The starting design is a nanobody that sits across helices and a loop of its target, an archaeal DUF1844 domain-containing protein.

Target sequence: MNNPTDIFSDEKSERLFAVIQMLQRSALMNLGAIPDHEGMVHFNLGEAKAAIDAVEAIQTKTEGNLSTTEEAILKGTLSELRMIFVKAPEQQALIEAEMARQEELKQTYTNPEDAPSEVIHTDAGKEEE

Starting nanobody: QVQLQESGGGLVQPGGSLRLSCAASGFTSDIWVMYWVRQAPEKGLEWVSTILLLTGEAYYKDSVKGRFTVSRDNAKNTLYLQMNSLKPEDAAQYYCATKILGGNGFGYRGQGTQVTVSS

Residues are numbered sequentially along each chain, not by an antibody scheme. In the binder's CDR2, Leu53, Leu54 and Thr55 form backbone hydrogen bonds to target Glu80, while Leu52 and Tyr59 rest on target Leu28. CDR1 meets target Met83, Ile84 and Lys87, and CDR3 reaches target Gln91 and Leu94. Binder Tyr35, Trp47 and Thr50 hold the target loop from Ala33 to Pro35.

All structures and binding effects here are computed, and would need experiments to confirm them. Each variant makes one swap in the parent, the best binder so far, and the swap is carried forward only if it improves on that parent.

What happens on changing lysine 99 to glycine in CDR3? Predicted affinity falls sharply. Lys99 lies against target Leu94, and the variant has no reliable placement. Glycine removes the hydrocarbon stem that suits a leucine neighbour, and may also loosen the loop.

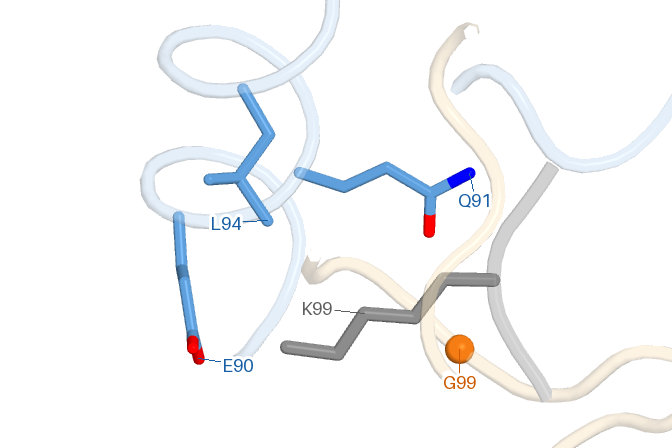
Lysine 99 to glycine on the parent's pose, with the old side chain gray, the new residue orange and target Glu90, Gln91 and Leu94 blue. Each close-up shows one of several predicted models, with close polar atoms joined by dashes; a bond that most other predictions lack is treated as absent in the text.

How does aspartate 30 to serine fare in CDR1? It is predicted to bind far worse. Asp30 only grazes target Lys87, yet with serine the binding mode becomes uncertain. The negative charge may matter more than so light a contact suggests.

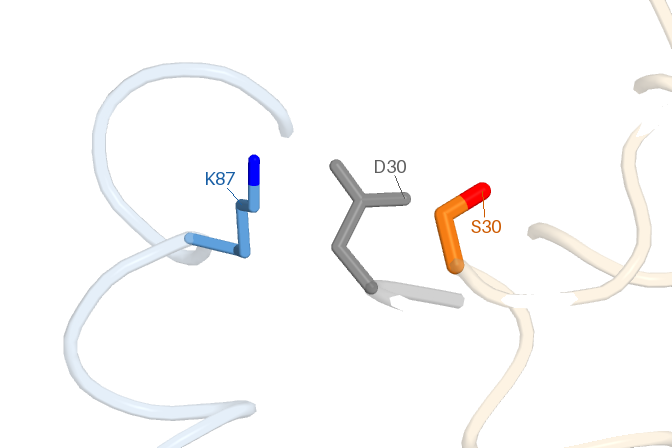
Aspartate 30 to serine, beside target Lys87.

What does leucine 54 to aspartate do in CDR2? The swap is predicted to diminish binding greatly. Leu54 presses against target Ser79 and Glu80, and its backbone hydrogen-bonds to the latter. The variant cannot be placed with confidence, plausibly because aspartate puts one negative charge beside another.

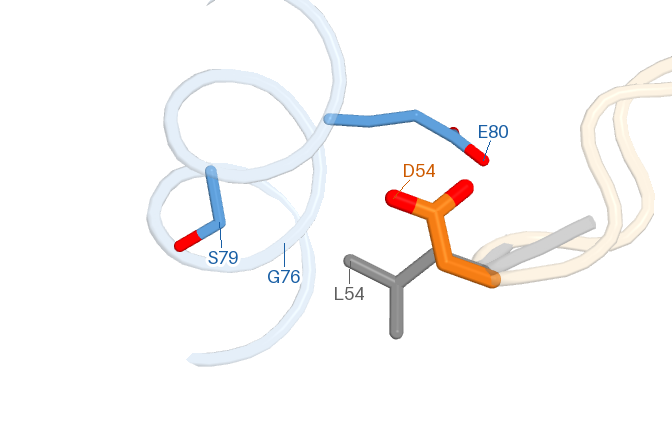
Leucine 54 to aspartate on the parent's pose, with target Gly76, Ser79 and Glu80.

What follows from glycine 102 to serine in CDR3? Predicted affinity is lower. Gly102 has no lasting contact with the target and the variant has no dependable pose, so contacts do not explain the loss. The loop may need a bend that glycine makes easily.

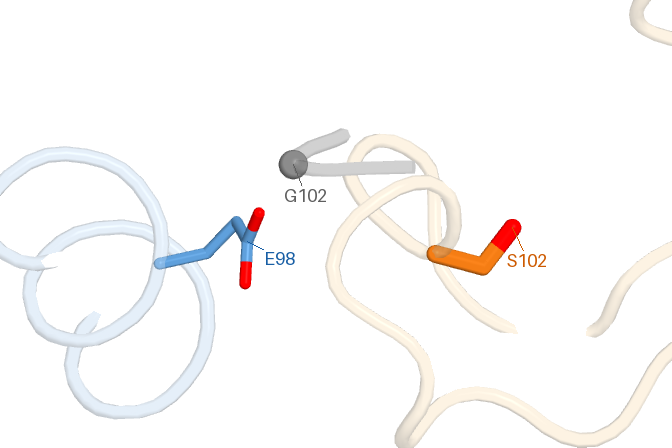
Glycine 102 to serine on the parent's pose, near target Glu98.

How does aspartate 30 to glutamine compare with the parent? It underperforms badly in silico. The faint contact with target Lys87 gives way to an uncertain complex. Glutamine is longer than serine but equally neutral, which fits a role for aspartate's charge.

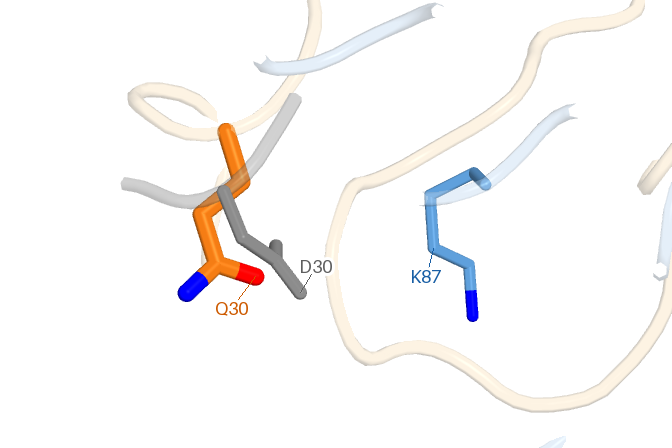
Aspartate 30 to glutamine, beside target Lys87.

What is the effect of leucine 52 to proline in CDR2? Predicted affinity drops steeply. Leu52 nestles against target Leu28 and Glu80, whereas the variant finds no convincing fit. Proline has less reach and restricts the backbone, which could disturb the adjoining residues that grip Glu80.

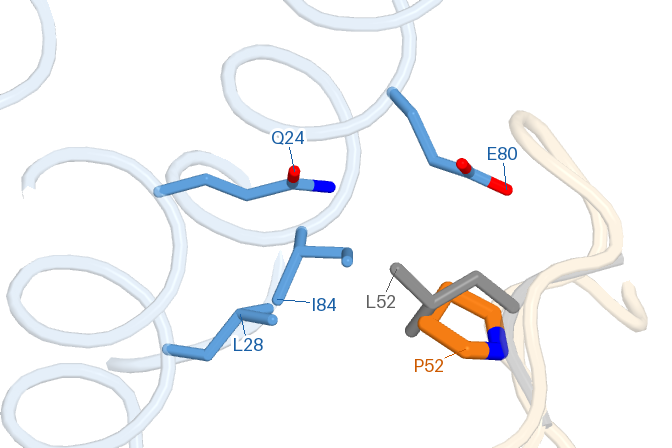
Leucine 52 to proline on the parent's pose, with target Gln24, Leu28, Glu80 and Ile84.

And leucine 52 to valine? This variant is predicted to bind worse, and its placement is unreliable. Valine is hydrophobic but one carbon shorter, so leucine's length and shape are probably needed to span target Leu28 and Glu80.

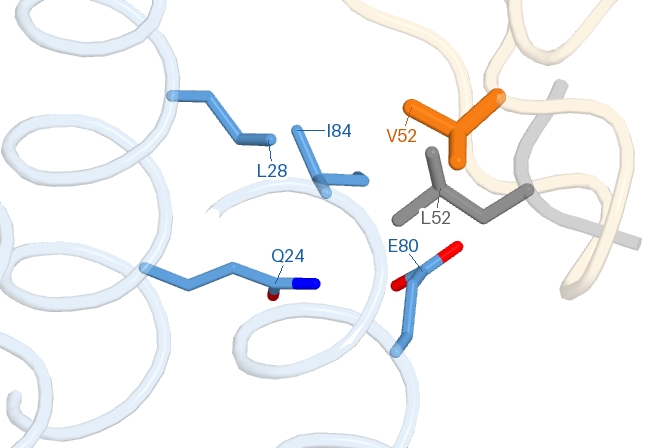
Leucine 52 to valine, with target Gln24, Leu28, Glu80 and Ile84.

What comes of phenylalanine 106 to threonine in CDR3? Predicted affinity is much lower. Phe106 makes no consistent target contact, and no clear pose emerges with threonine. Contacts offer no explanation, though the ring might support the nanobody's own loop.

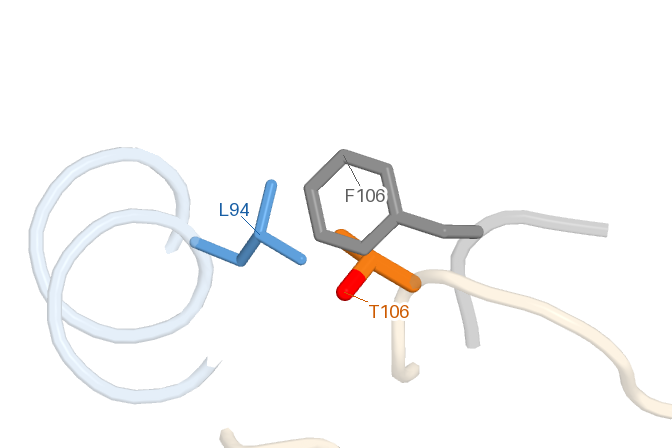
Phenylalanine 106 to threonine on the parent's pose, with target Leu94.

How does CDR3 respond to leucine 101 to proline? The variant is predicted to bind much worse. Leu101 just brushes target Ile95, and the proline version has no trustworthy docked position. With so little contact to lose, a distorted backbone is a plausible cause.

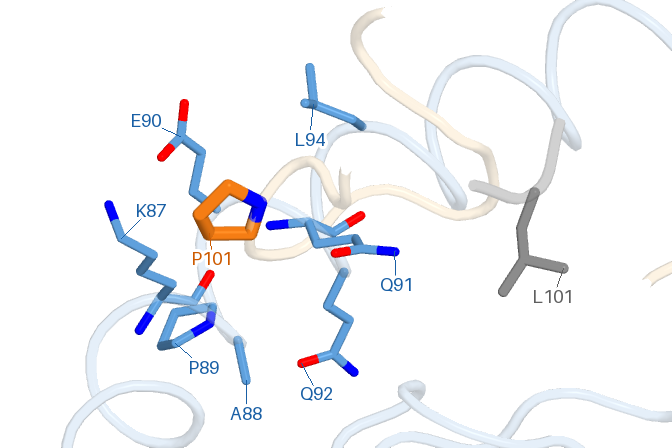
Leucine 101 to proline on the parent's pose, with target residues including Lys87, Gln91 and Leu94.

What about isoleucine 100 to glutamine, one position earlier? It underperforms in silico. The backbone of Ile100 hydrogen-bonds to target Gln91, but Gln100 keeps no stable contact and the nanobody sits differently. Since that bond uses the backbone, the polar side chain presumably acts indirectly, by changing how the loop lies.

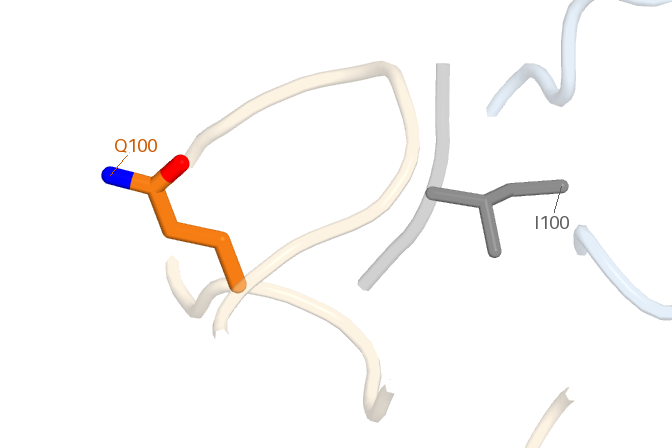
Isoleucine 100 to glutamine, with the parent laid onto the variant's pose.

Where does leucine 101 to methionine leave the design? Predicted affinity is essentially unchanged, and the parent stays. The long, flexible Met101 settles against target Ile95, which leucine only skims. The pose shifts, however, and binder Tyr59 loses its contact with target Arg25, so gain and loss may cancel.

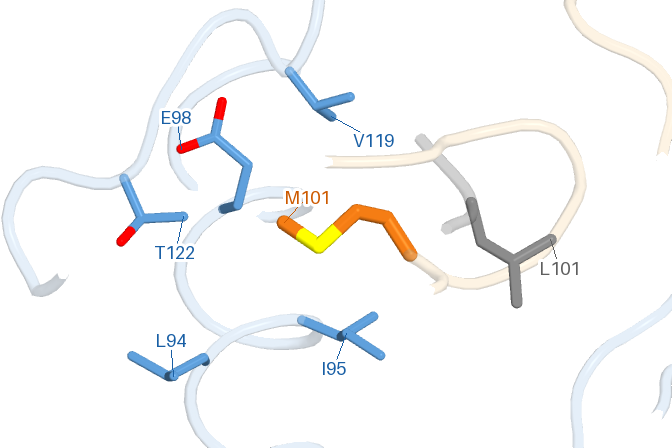
Leucine 101 to methionine on the variant's pose, with target residues including Leu94, Ile95 and Glu98.

What does aspartate 30 to threonine bring? Predicted affinity falls a long way. As with serine and glutamine, a neutral side chain replaces the acid near target Lys87, and the complex is poorly defined. Their differing shapes point to lost charge as the likely common cause.

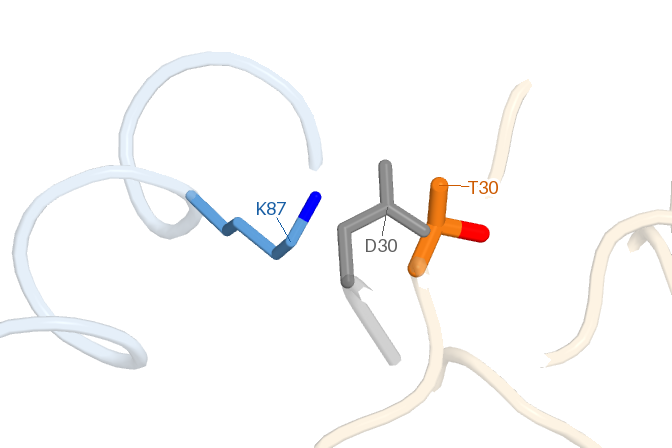
Aspartate 30 to threonine on the parent's pose, beside target Lys87.

How does glycine 102 to arginine turn out? It is predicted to diminish binding severely. Glycine has no regular target contact to lose, and the variant's pose is too uncertain to interpret. Arginine costs more than serine, suggesting that bulk or charge adds to the penalty of losing glycine's flexibility.

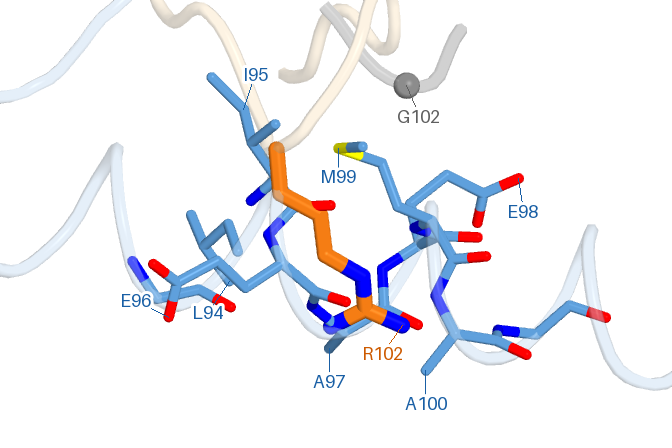
Glycine 102 to arginine on the parent's pose, with the target stretch from Ala93 to Arg101.

What changes with threonine 50 to serine in CDR2? The variant performs about level with the parent in silico and is not kept. Serine retains the hydroxyl and the hydrogen bond to the backbone of target Ala33, but loses the packing against target Ile34. As the pose shifts, other contacts are traded: binder Tyr35, for example, gains a hydrogen bond to target Gly32, while binder Leu53 loses its bond to target Glu80. Threonine's methyl group appears dispensable.

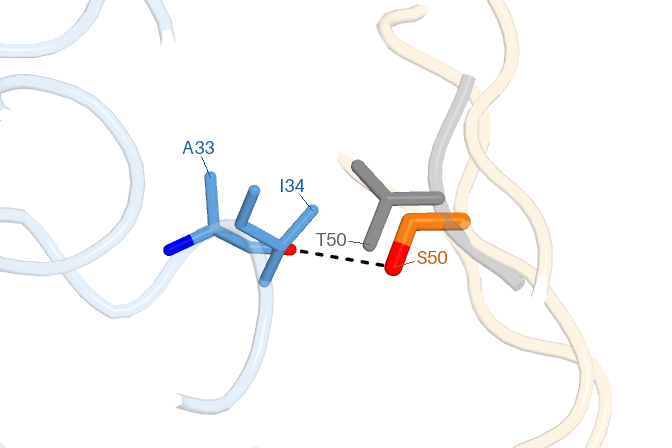
Threonine 50 to serine, with target Ala33 and Ile34.

What results from isoleucine 100 to leucine? Predicted affinity rises sharply, and this variant becomes the parent. The backbone bond to target Gln91 gives way to packing against Val41 in a target loop. In the shifted pose, binder Lys99 gains contact with Gln91, and binder Tyr59 leaves target Arg25. Leucine branches farther from the backbone than isoleucine, which may help it reach the nonpolar valine.

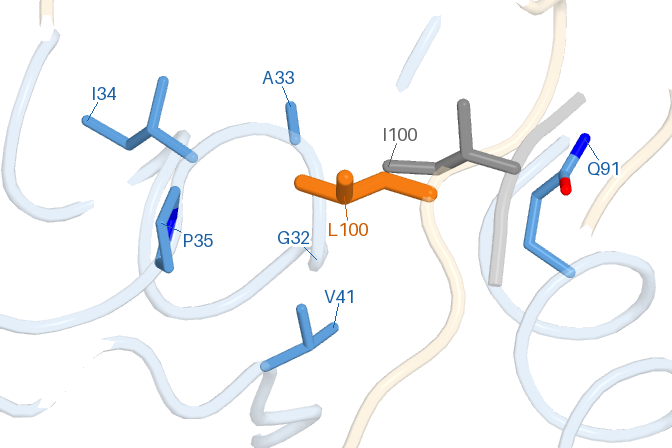
Isoleucine 100 to leucine, with target Gly32 to Pro35, Val41 and Gln91.

With Leu100 in place, what does lysine 99 to proline do? It underperforms heavily in silico. Lys99 lies along target Gln91 and Leu94, while Pro99 meets target Phe43 in a different binding arrangement. Taken with the glycine swap, this suggests that lysine's long side chain helps seat CDR3 on the helix.

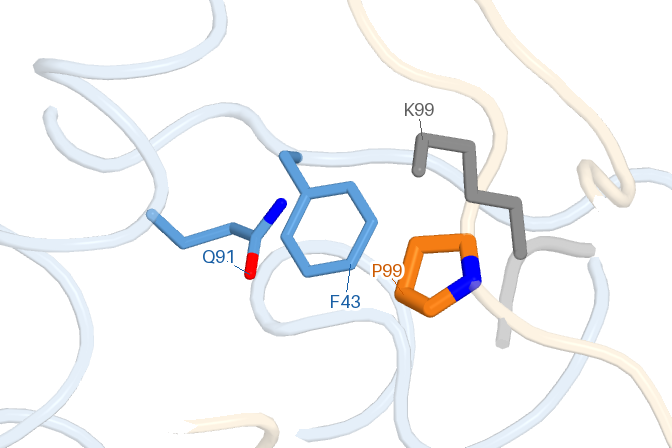
Lysine 99 to proline on the variant's pose, with target Phe43 and Gln91.

How does tyrosine 35 to leucine fare in CDR1? Predicted affinity is far lower. Tyr35 rests on target Ala33, which leucine scarcely reaches. The binder shifts: its Trp32 moves from target Met83 to Ile84 and Lys87, its Val33 leaves Ile84, and its Leu53 loses the bond to target Glu80. Binder Asp30 also nears the like-charged target Glu90. The longer aromatic side chain probably helps keep the interface aligned.

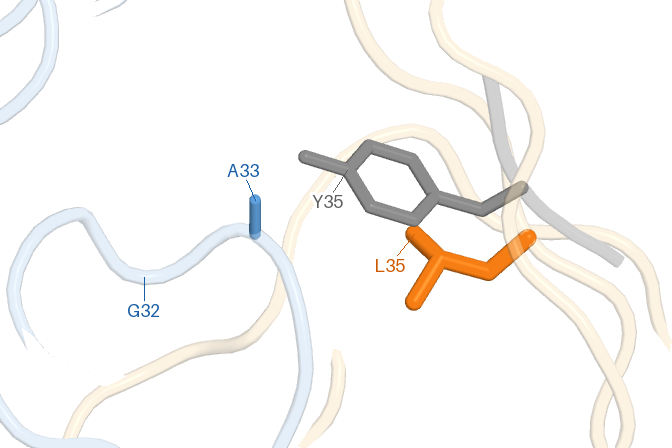
Tyrosine 35 to leucine, with target Gly32 and Ala33.

What is the effect of tryptophan 32 to leucine, also in CDR1? The swap is predicted to boost binding and is carried forward. In the parent, Trp32 leans on target Met83, whereas Leu32 engages Met83, Ile84 and Lys87 together. The smaller hydrophobic side chain seems to fit this helix face better, even though the accompanying shift separates binder Thr50 from target Ile34 and binder Lys99 from target Gln91.

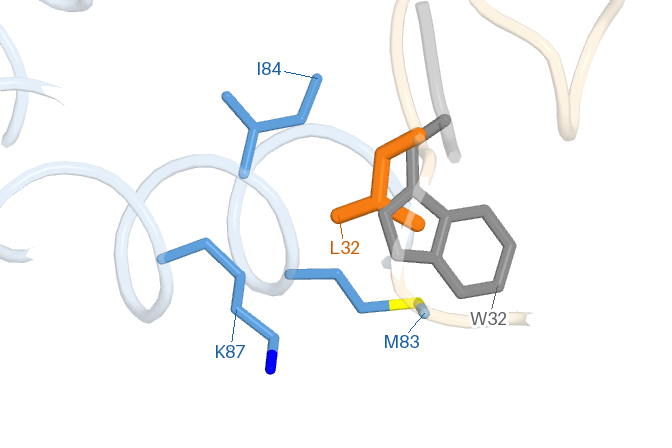
Tryptophan 32 to leucine, with target Met83, Ile84 and Lys87.

The best design overall combines isoleucine 100 to leucine with tryptophan 32 to leucine. It is predicted to bind far better than the start, with a confidently modelled interface.

Final nanobody: QVQLQESGGGLVQPGGSLRLSCAASGFTSDILVMYWVRQAPEKGLEWVSTILLLTGEAYYKDSVKGRFTVSRDNAKNTLYLQMNSLKPEDAAQYYCATKLLGGNGFGYRGQGTQVTVSS

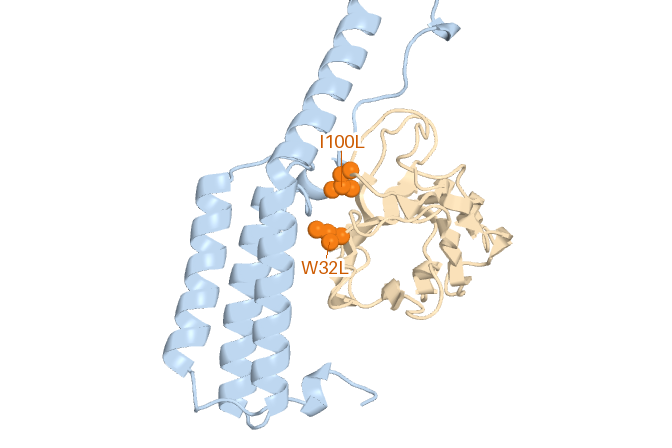
The whole final complex, with the target pale blue, the binder pale orange and binder Leu32 and Leu100 as orange spheres.

Against this target, the predictions favor well-fitted hydrophobic side chains around a polar anchor. That anchor is target Glu80, held by the backbones of binder residues 53 to 55 and the side chain of Thr55. Leucine is favored at binder position 32 for target Met83, Ile84 and Lys87, at 52 for target Leu28, at 54 beside Glu80, and at 100 for target Val41. The target loop from Ala33 to Pro35 is met by the binder's aromatic Tyr35 and Trp47, with a small hydroxyl side chain, threonine or serine, at 50.

The predictions also favor keeping binder Asp30, which forms a salt bridge with target Lys87 in the final model, and binder Lys99 against target Leu94. Either leucine or methionine at 101 suits target Ile95, and binder Glu57 and Tyr59 add hydrogen bonds to target Gln24. The binder changes they disfavor are neutral polar residues at 30, a negative charge at 54, glutamine at 100, shorter side chains at 35, 52 or 99, and proline at 52, 99 or 101. They also argue for leaving binder Gly102 and Phe106 alone, although neither steadily touches the target.